A phenylalanine on one of the target's β-strands offers a flat, greasy surface in an otherwise mixed neighbourhood of polar and hydrophobic side chains. The target was a type II toxin-antitoxin system RelE/ParE family toxin from Chloroflexota, and the binder was a nanobody.

Target: MTYSIKLSTSVTDSLKQLDKRLLQRVLKKIKWLSENFEKTKQVQLTGPYSGLYKYRIGNYRLIYSIDHTEKVIFVAYFAHRSDAYKKH

Starting nanobody: QVQLQESGGGLVQAGGSLRLSCAASGITVSGKSLAWYRQTPGKQRERIAIIHPLGFTLYVDSVKGRFTISRDDAKNTMYLQMNSLIPEDTAVYYCNLQEEKGNGYEDFWGRGTQVTVSS

This is the structural model for those sequences.
């Protein structure tokens, strides 16, 4: 079953700042994640953020939560991997 | 031992308001998804609101604009503010906490609190 994707405003704004080639790559990876979610092992964050997950796209990370009832992946952050943990 | 305890239910006239609370013990709510469900006799329990770890919320259409879910992670508690109540809101209300387990998730449930809305 395919999960749907919802992006926070923060993520949408971050994506708009990417160059066109990187944006296309990121969107393709997000689409792949939503289509293959049930057959992909999700990488859970630890400690106080254990309800969240990460997904690597090159030097960037998506940070997301899962709505298991509605089959929604809510993407809360998209950041360079060196900055991915600053607030979370 | 994980326990979730609802409070704040009761009898209220149509058009009135109630605030439900859900206090957790034996588990911290921080970093977890929290939800309110309700159930009427003969029907399946339905999720009416959820609040995700970073504050993202979703509501079913029947309560949107009238109910507000919130969380206070410092008090280990979540709330449901219920305004403009109608008789169709009469149900047992349950709090729910989902703990992500890496290879799945686990639900924890409260015992429920009755809300009765009279016309």
């Amino acid at each position: 079953m395919t999960y749907s994707i919802k992006l926070s405003t923060s993520v949408t704004d971050s994506l708009k700042q990417l160059d066109k080639r990187l944006l296309q790559r990121v969107l393709k990876k997000i689409k792949w994640l939503s289509e293959n979610f049930e057959k992909t092992k999700q990488v859970q964050l630890t400690g106080p953020y254990s309800g969240l997950y990460k997904y690597r796209i090159g030097n960037y990370r998506l940070i997301y939560s899962i709505d298991h009832t509605e089959k929604v992946i809510f993407v809360a952050y998209f950041a360079h991997r060196s900055d991915a943990y600053k607030k979370h | 031992q994980v326990q979730l305890q609802e409070s704040g239910g009761g009898l209220v006239q149509a058009g009135g308001s109630l605030r439900l609370s859900c206090a957790a013990s034996g588990i911290t709510v921080s970093g977890k998804s929290l939800a309110w469900y309700r159930q009427t006799p003969g029907k399946q329990r339905e999720r009416i609101a959820i609040i995700h770890p970073l504050g993202f919320t979703l509501y079913v259409d029947s309560v949107k604009g009238r109910f507000t879910i919130s969380r206070d992670d410092a008090k280990n508690t979540m709330y449901l503010q219920m305004n403009s109540l109608i008789p169709e809101d009469t149900a047992v209300y349950y709090c729910n906490l989902q703990e992500e387990k890496g290879n799945g998730y686990e639900d924890f449930w409260g015992r429920g609190t009755q809300v009765t809305v009279s016309s």

All structures and binding effects here came from calculation, not experiment. Numbering is sequential along each chain, not an antibody scheme, and every substitution was in the nanobody.

## Variant 1: CDR2 and CDR3

This variant combined P to I at position 53, F to L at 56 and G to E at 102. The proline had rested on target G51 and L52, the phenylalanine on target F74, and the glycine's backbone had hydrogen-bonded to target Q44. Predicted binding fell sharply. No reliable pose emerged, though replacing both a proline and a glycine could have reshaped two loops.

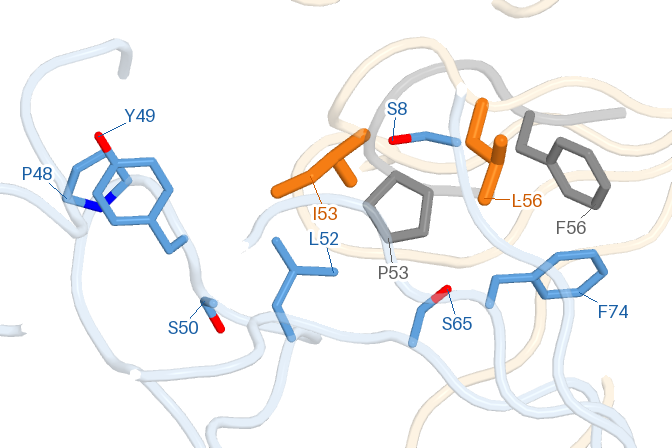
P to I at 53 and F to L at 56 near target L52 and F74, with old side chains gray, new ones orange and target residues blue. Dashes in these pictures mark polar contacts in a single prediction; only those that persist from model to model count as bonds in the text.

## Variant 2: Three hydrophobic contacts

Next came L to P at position 54, F to V at 56 and Y to W at 105. The originals had lain against target L52 and Y77, F74, and H68, respectively. With these substitutions, the binder was expected to bind far less avidly. Its placement was uncertain, leaving no contacts to interpret.

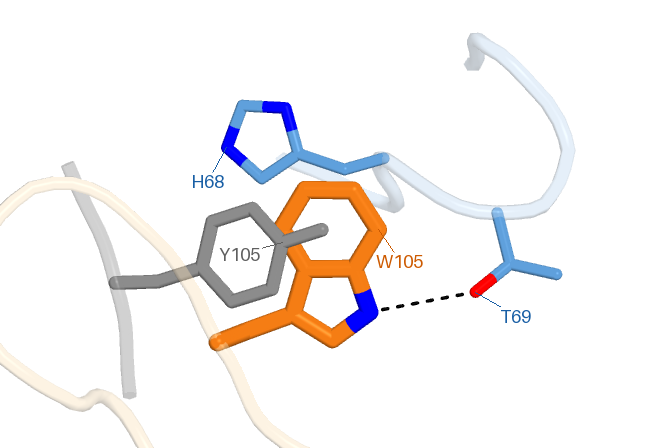
Y to W at 105 beside target H68 and T69.

## Variant 3: All three loops

G to R at position 31, in CDR1, joined F to Y at 56 and Y to N at 105. The glycine had made a backbone-to-backbone hydrogen bond with target G51, while the rings had met target F74 and H68. The variant bound much worse, by prediction, and had no dependable pose. Arginine may have crowded a close backbone approach.

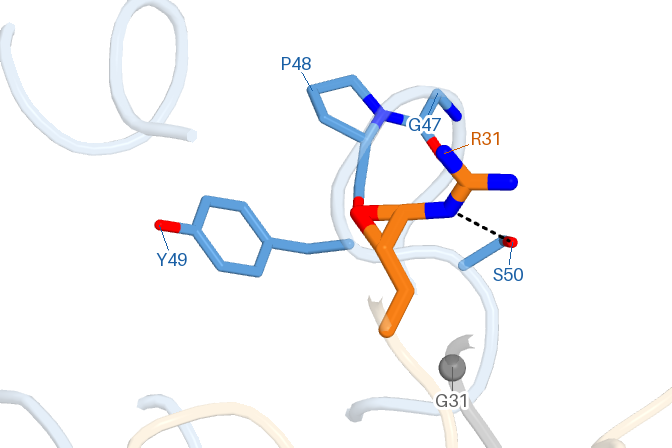
G to R at 31 near target P48, Y49 and S50.

## Variant 4: Positions 30, 58 and 100

Here the substitutions were S to I at position 30, L to F at 58 and E to Q at 100. The serine had grazed target P48, and the leucine target K6 and D67. The glutamate had hydrogen-bonded to target Y53 and H68 and, through its backbone, Q44. Computed affinity stayed about level with the starting design, which was retained.

I30 now packed on target P48, and F58 on K6 and F74. Q100 still bonded to target H68 and reached the backbone of I66, but lost the Q44 and Y53 bonds. Gains and losses perhaps cancelled, and a negative charge at 100 seemed dispensable.

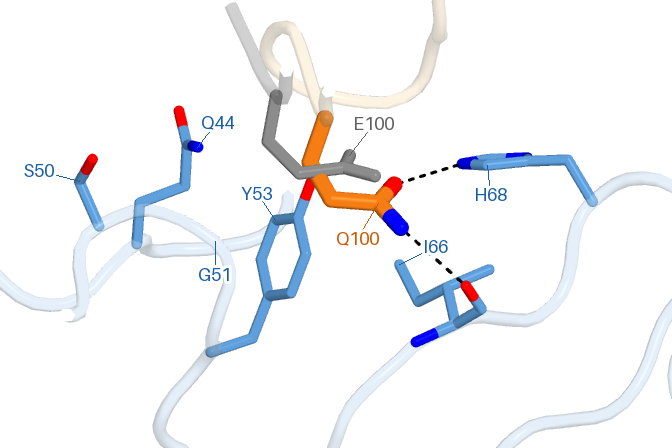
E to Q at 100 among target Q44, Y53, I66 and H68.

## Variant 5: Changes of charge

G to I at position 31 came with F to R at 56 and K to D at 101. The glycine had bonded to target G51, the ring had covered F74, and the lysine had only brushed Q44. Predicted binding went down, and the pose was unresolved. A charged group may suit the F74 surface poorly, but that substitution was not isolated.

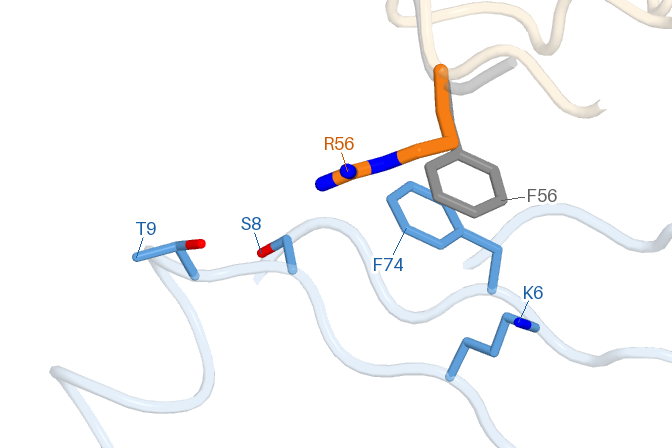
F to R at 56 near target K6 and F74, with the variant superposed on the earlier design's pose.

## Variant 6: Positions 54, 100 and 104

This variant carried L to N at position 54, E to M at 100 and G to L at 104. The leucine had touched target L52 and Y77, the glutamate had bonded to Y53 and H68, and the glycine had skimmed Y53. The model suggested a far less avid binder, with no trustworthy placement. Methionine cannot replace the side-chain hydrogen bonds of glutamate or glutamine, which may have contributed.

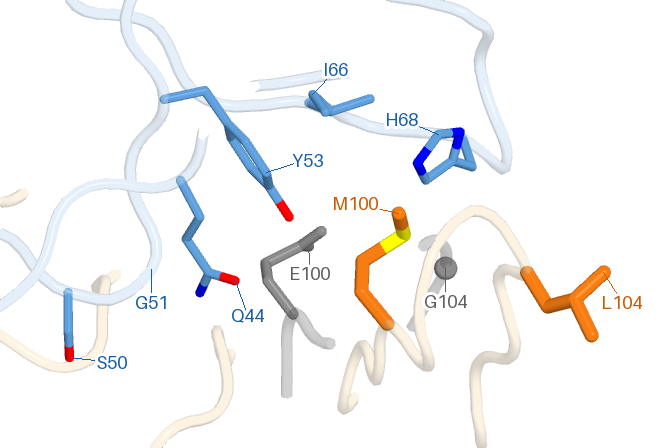
E to M at 100 and G to L at 104 near target Y53 and H68.

## Variant 7: Three rings

H to R at position 52 accompanied F to M at 56 and Y to L at 105. The histidine had hydrogen-bonded to target S65 and leaned on D67, and the other rings had met F74 and H68. The variant was predicted to bind much worse. No convincing complex formed, so a nearby target aspartate was apparently no guarantee that arginine would fit.

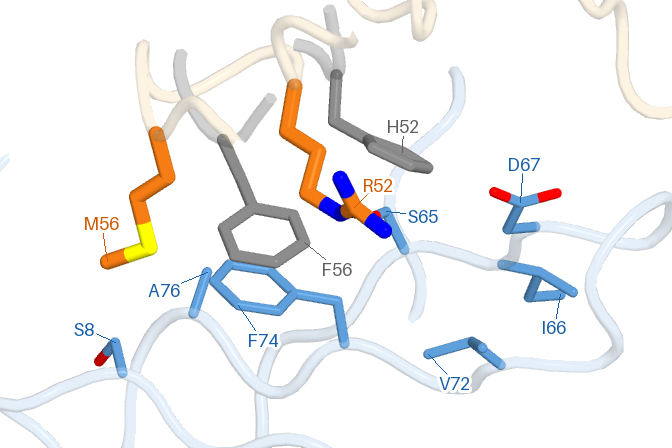
H to R at 52 and F to M at 56 near target S65, D67 and F74.

## Variant 8: Positions 31, 56 and 98

G to T at position 31 was paired with F to M at 56 and Q to H at 98. The old residues had, respectively, bonded to target G51, packed on F74 and grazed H68. Computed affinity sank below that of the best design so far.

T31 lay against target P48 and Y49 without the G51 bond, M56 spread across K6, S8 and F74, and H98 remained marginal. Binder H52 switched its bond from target S65 to D67. The added packing seemingly did not repay what was disturbed.

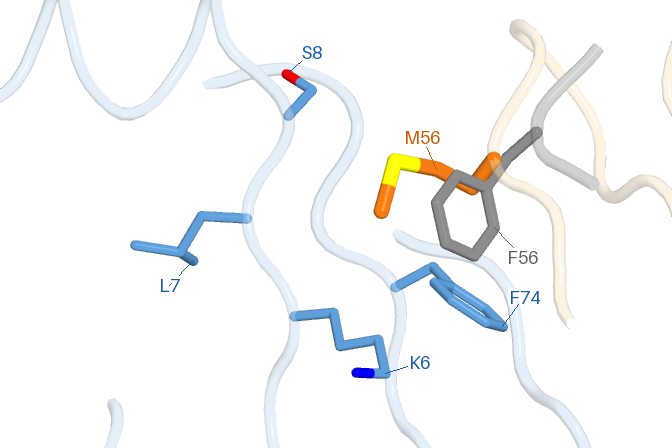
F to M at 56 beside target K6, S8 and F74.

## Variant 9: Positions 54, 100 and 102

The substitutions were L to G at position 54, E to H at 100 and G to D at 102. The leucine had packed on target L52 and Y77, the glutamate had bonded to Y53 and H68, and the backbones at 100 and 102 had both bonded to Q44. Predicted binding went up, making this the best design so far, and all three were carried forward.

H100 both packed on and hydrogen-bonded to target Y53, as a polar ring can. G54 made only glancing contact, and D102 nothing lasting. Binder G31 lost its bond, but CDR2 resettled: H52 traded target S65 for D67, the P53 backbone took up S65, and L58 met D67. Removing the leucine may have allowed this, though no substitution could be credited alone.

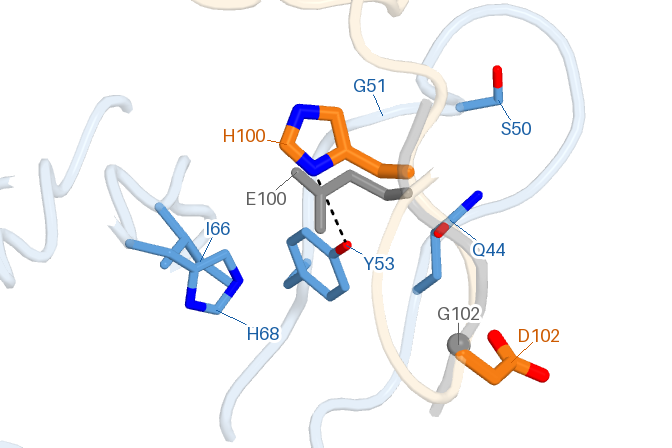
E to H at 100 and G to D at 102 near target Q44, Y53 and H68.

## Variant 10: Like charge for like

K to R at position 32, E to D at 99 and K to R at 101 replaced residues with no persistent hold on the target. With them, the binder was expected to bind far less avidly than variant 9. It lacked a reliable pose, and the earlier contacts did not explain why.

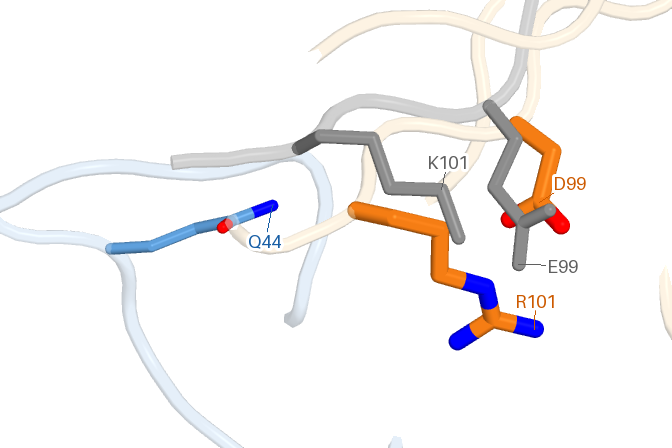
K to R at 101 and E to D at 99, with target Q44.

## Variant 11: Along CDR2

G to R at position 54 joined F to Y at 56 and L to I at 58. The glycine had skimmed target L52 and F74, the phenylalanine now lay on K6, V72 and F74, and the leucine on D67 and E70. The variant bound much worse in the calculation, with no settled pose. Arginine's bulk or tyrosine's hydroxyl may have been hard to accommodate.

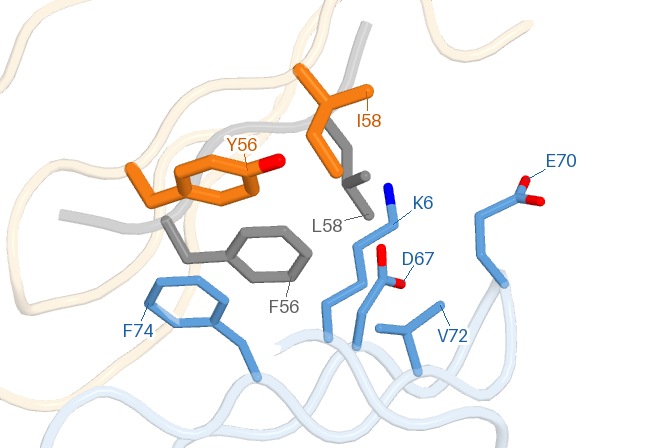
L to I at 58 and F to Y at 56 near target D67, E70 and F74.

## Variant 12: Positions 50, 56 and 102

This set was I to V at position 50, F to I at 56 and D to E at 102. The isoleucine had grazed target D67, the ring had covered K6, V72 and F74, and the aspartate had no stable partner. Predicted affinity stayed about level, so variant 9 remained the parent.

I56 kept only target F74, while V50 and E102 changed little. Binder P53 and L58 lost contacts, but Q98 gained bonds to target T69 and the H68 backbone, perhaps compensating. An aromatic at 56 thus appeared not to be essential.

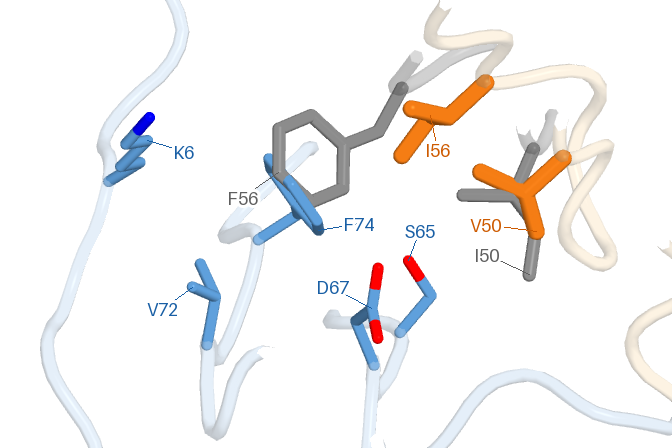
F to I at 56 and I to V at 50 near target D67, V72 and F74.

## Variant 13: Positions 50, 56 and 58

I to N at position 50 came with F to V at 56 and L to Y at 58. The residues at 50 and 58 had bordered target D67, and the ring had covered F74 and its neighbours. Predicted binding dropped steeply, and no pose was secure. Valine may have been too short to reach F74 well.

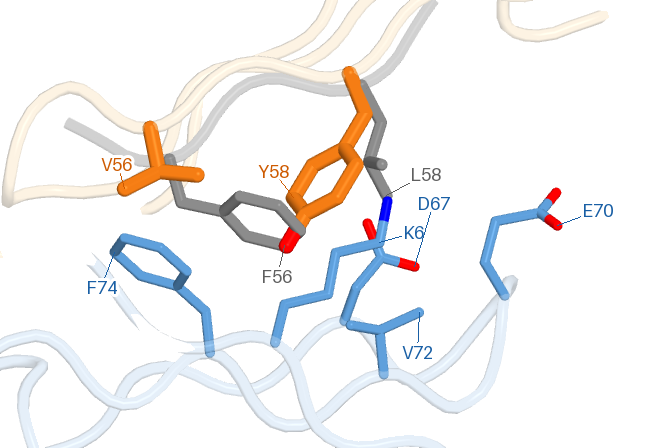
F to V at 56 and L to Y at 58 near target D67 and F74, with the variant superposed on the earlier design's pose.

## Variant 14: Positions 54, 101 and 107

G to A at position 54 accompanied K to R at 101 and D to E at 107. Only the glycine had any regular target contact, lightly touching L52 and F74. The binder was predicted to bind far less avidly, and could not be placed with confidence. Since leucine had once fitted at 54, size alone was a poor explanation.

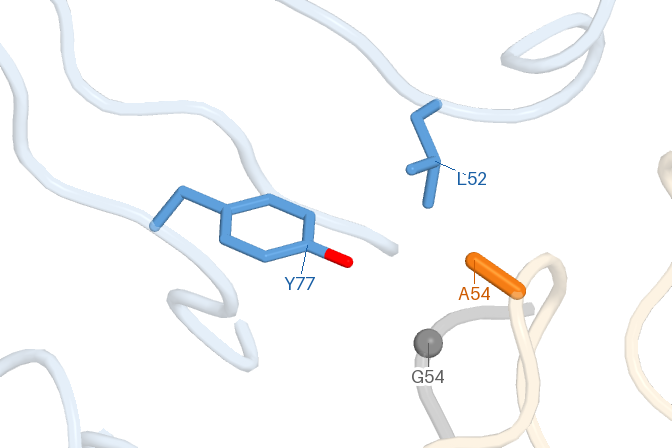
G to A at 54 beside target L52 and Y77.

## Variant 15: Within CDR3

E to D at position 99, K to R at 101 and E to D at 106 replaced residues without lasting target contacts. The variant was predicted to bind much better and became the best design so far, with all three retained.

The R101 backbone hydrogen-bonded to target Y53, and the H100 backbone to Q44. Neither aspartate engaged the target, which suggested a better-seated loop. Variant 10 had shared the substitutions at 99 and 101, so their value evidently depended on position 32, 106 or both.

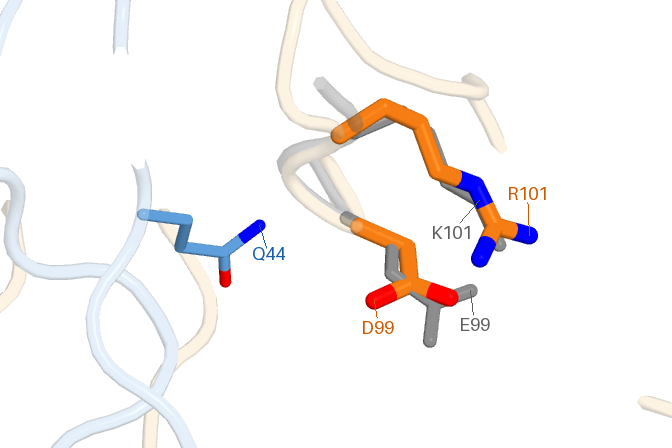
K to R at 101 and E to D at 99, with target Q44.

## Variant 16: Positions 31, 54 and 102

This variant combined G to S at position 31, G to E at 54 and D to T at 102. The first glycine had brushed target S50 and G51, and the second L52 and S65, while the aspartate by now bonded to the Q44 backbone. Computed affinity sank far below that of variant 15.

The pose changed: E54 packed on target S8 and T9 and bonded to T9, while S31 and T102 held nothing steadily. The new bonds presumably could not replace the earlier arrangement.

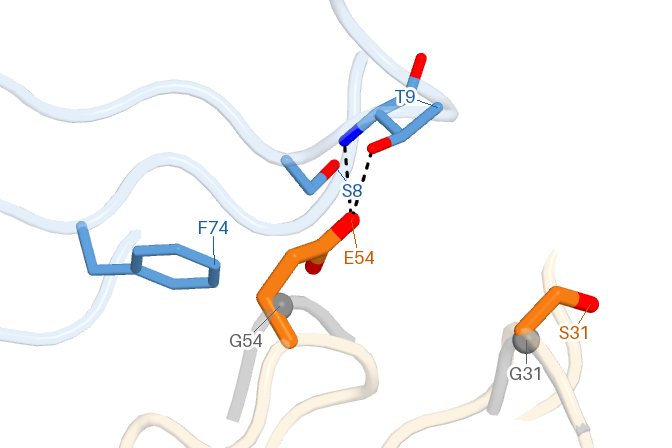
G to E at 54 and G to S at 31 with target S8, T9 and F74, the old binder superposed on the new pose.

## What the predictions favored

Variant 15 was the best overall, with a confidently modelled interface and much stronger predicted binding than the start.

Final nanobody: QVQLQESGGGLVQAGGSLRLSCAASGITVSGKSLAWYRQTPGKQRERIAIIHPGGFTLYVDSVKGRFTISRDDAKNTMYLQMNSLIPEDTAVYYCNLQDHRDNGYDDFWGRGTQVTVSS

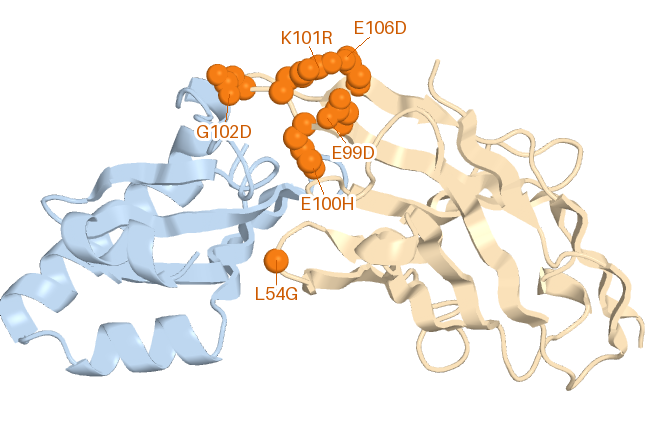
The final complex, with the target pale blue, the binder pale orange and side chains differing from the start as orange spheres.

The predictions favored a hydrophobic side chain at binder position 56 against target F74, with phenylalanine retained and isoleucine tolerated. Around target D67, they favored a salt bridge from framework R47, a hydrogen bond from H52 and packing from L58. Binder P53 rested on target G51 and L52 and bonded through its backbone to S65.

In CDR3, they favored a hydrogen-bonding residue at 100, with histidine against target Y53 in the best design, and Y105 against target H68. The backbones of binder H100 and R101 and the aspartate at 102 tied the loop to target Q44 and Y53.

Although substitutions always came in groups, the predictions argued against replacing G31 or Y105, giving up glycine at 54 once it was in place, or putting polar groups at 56. They also counselled against assuming that conservative changes outside the contacts are harmless.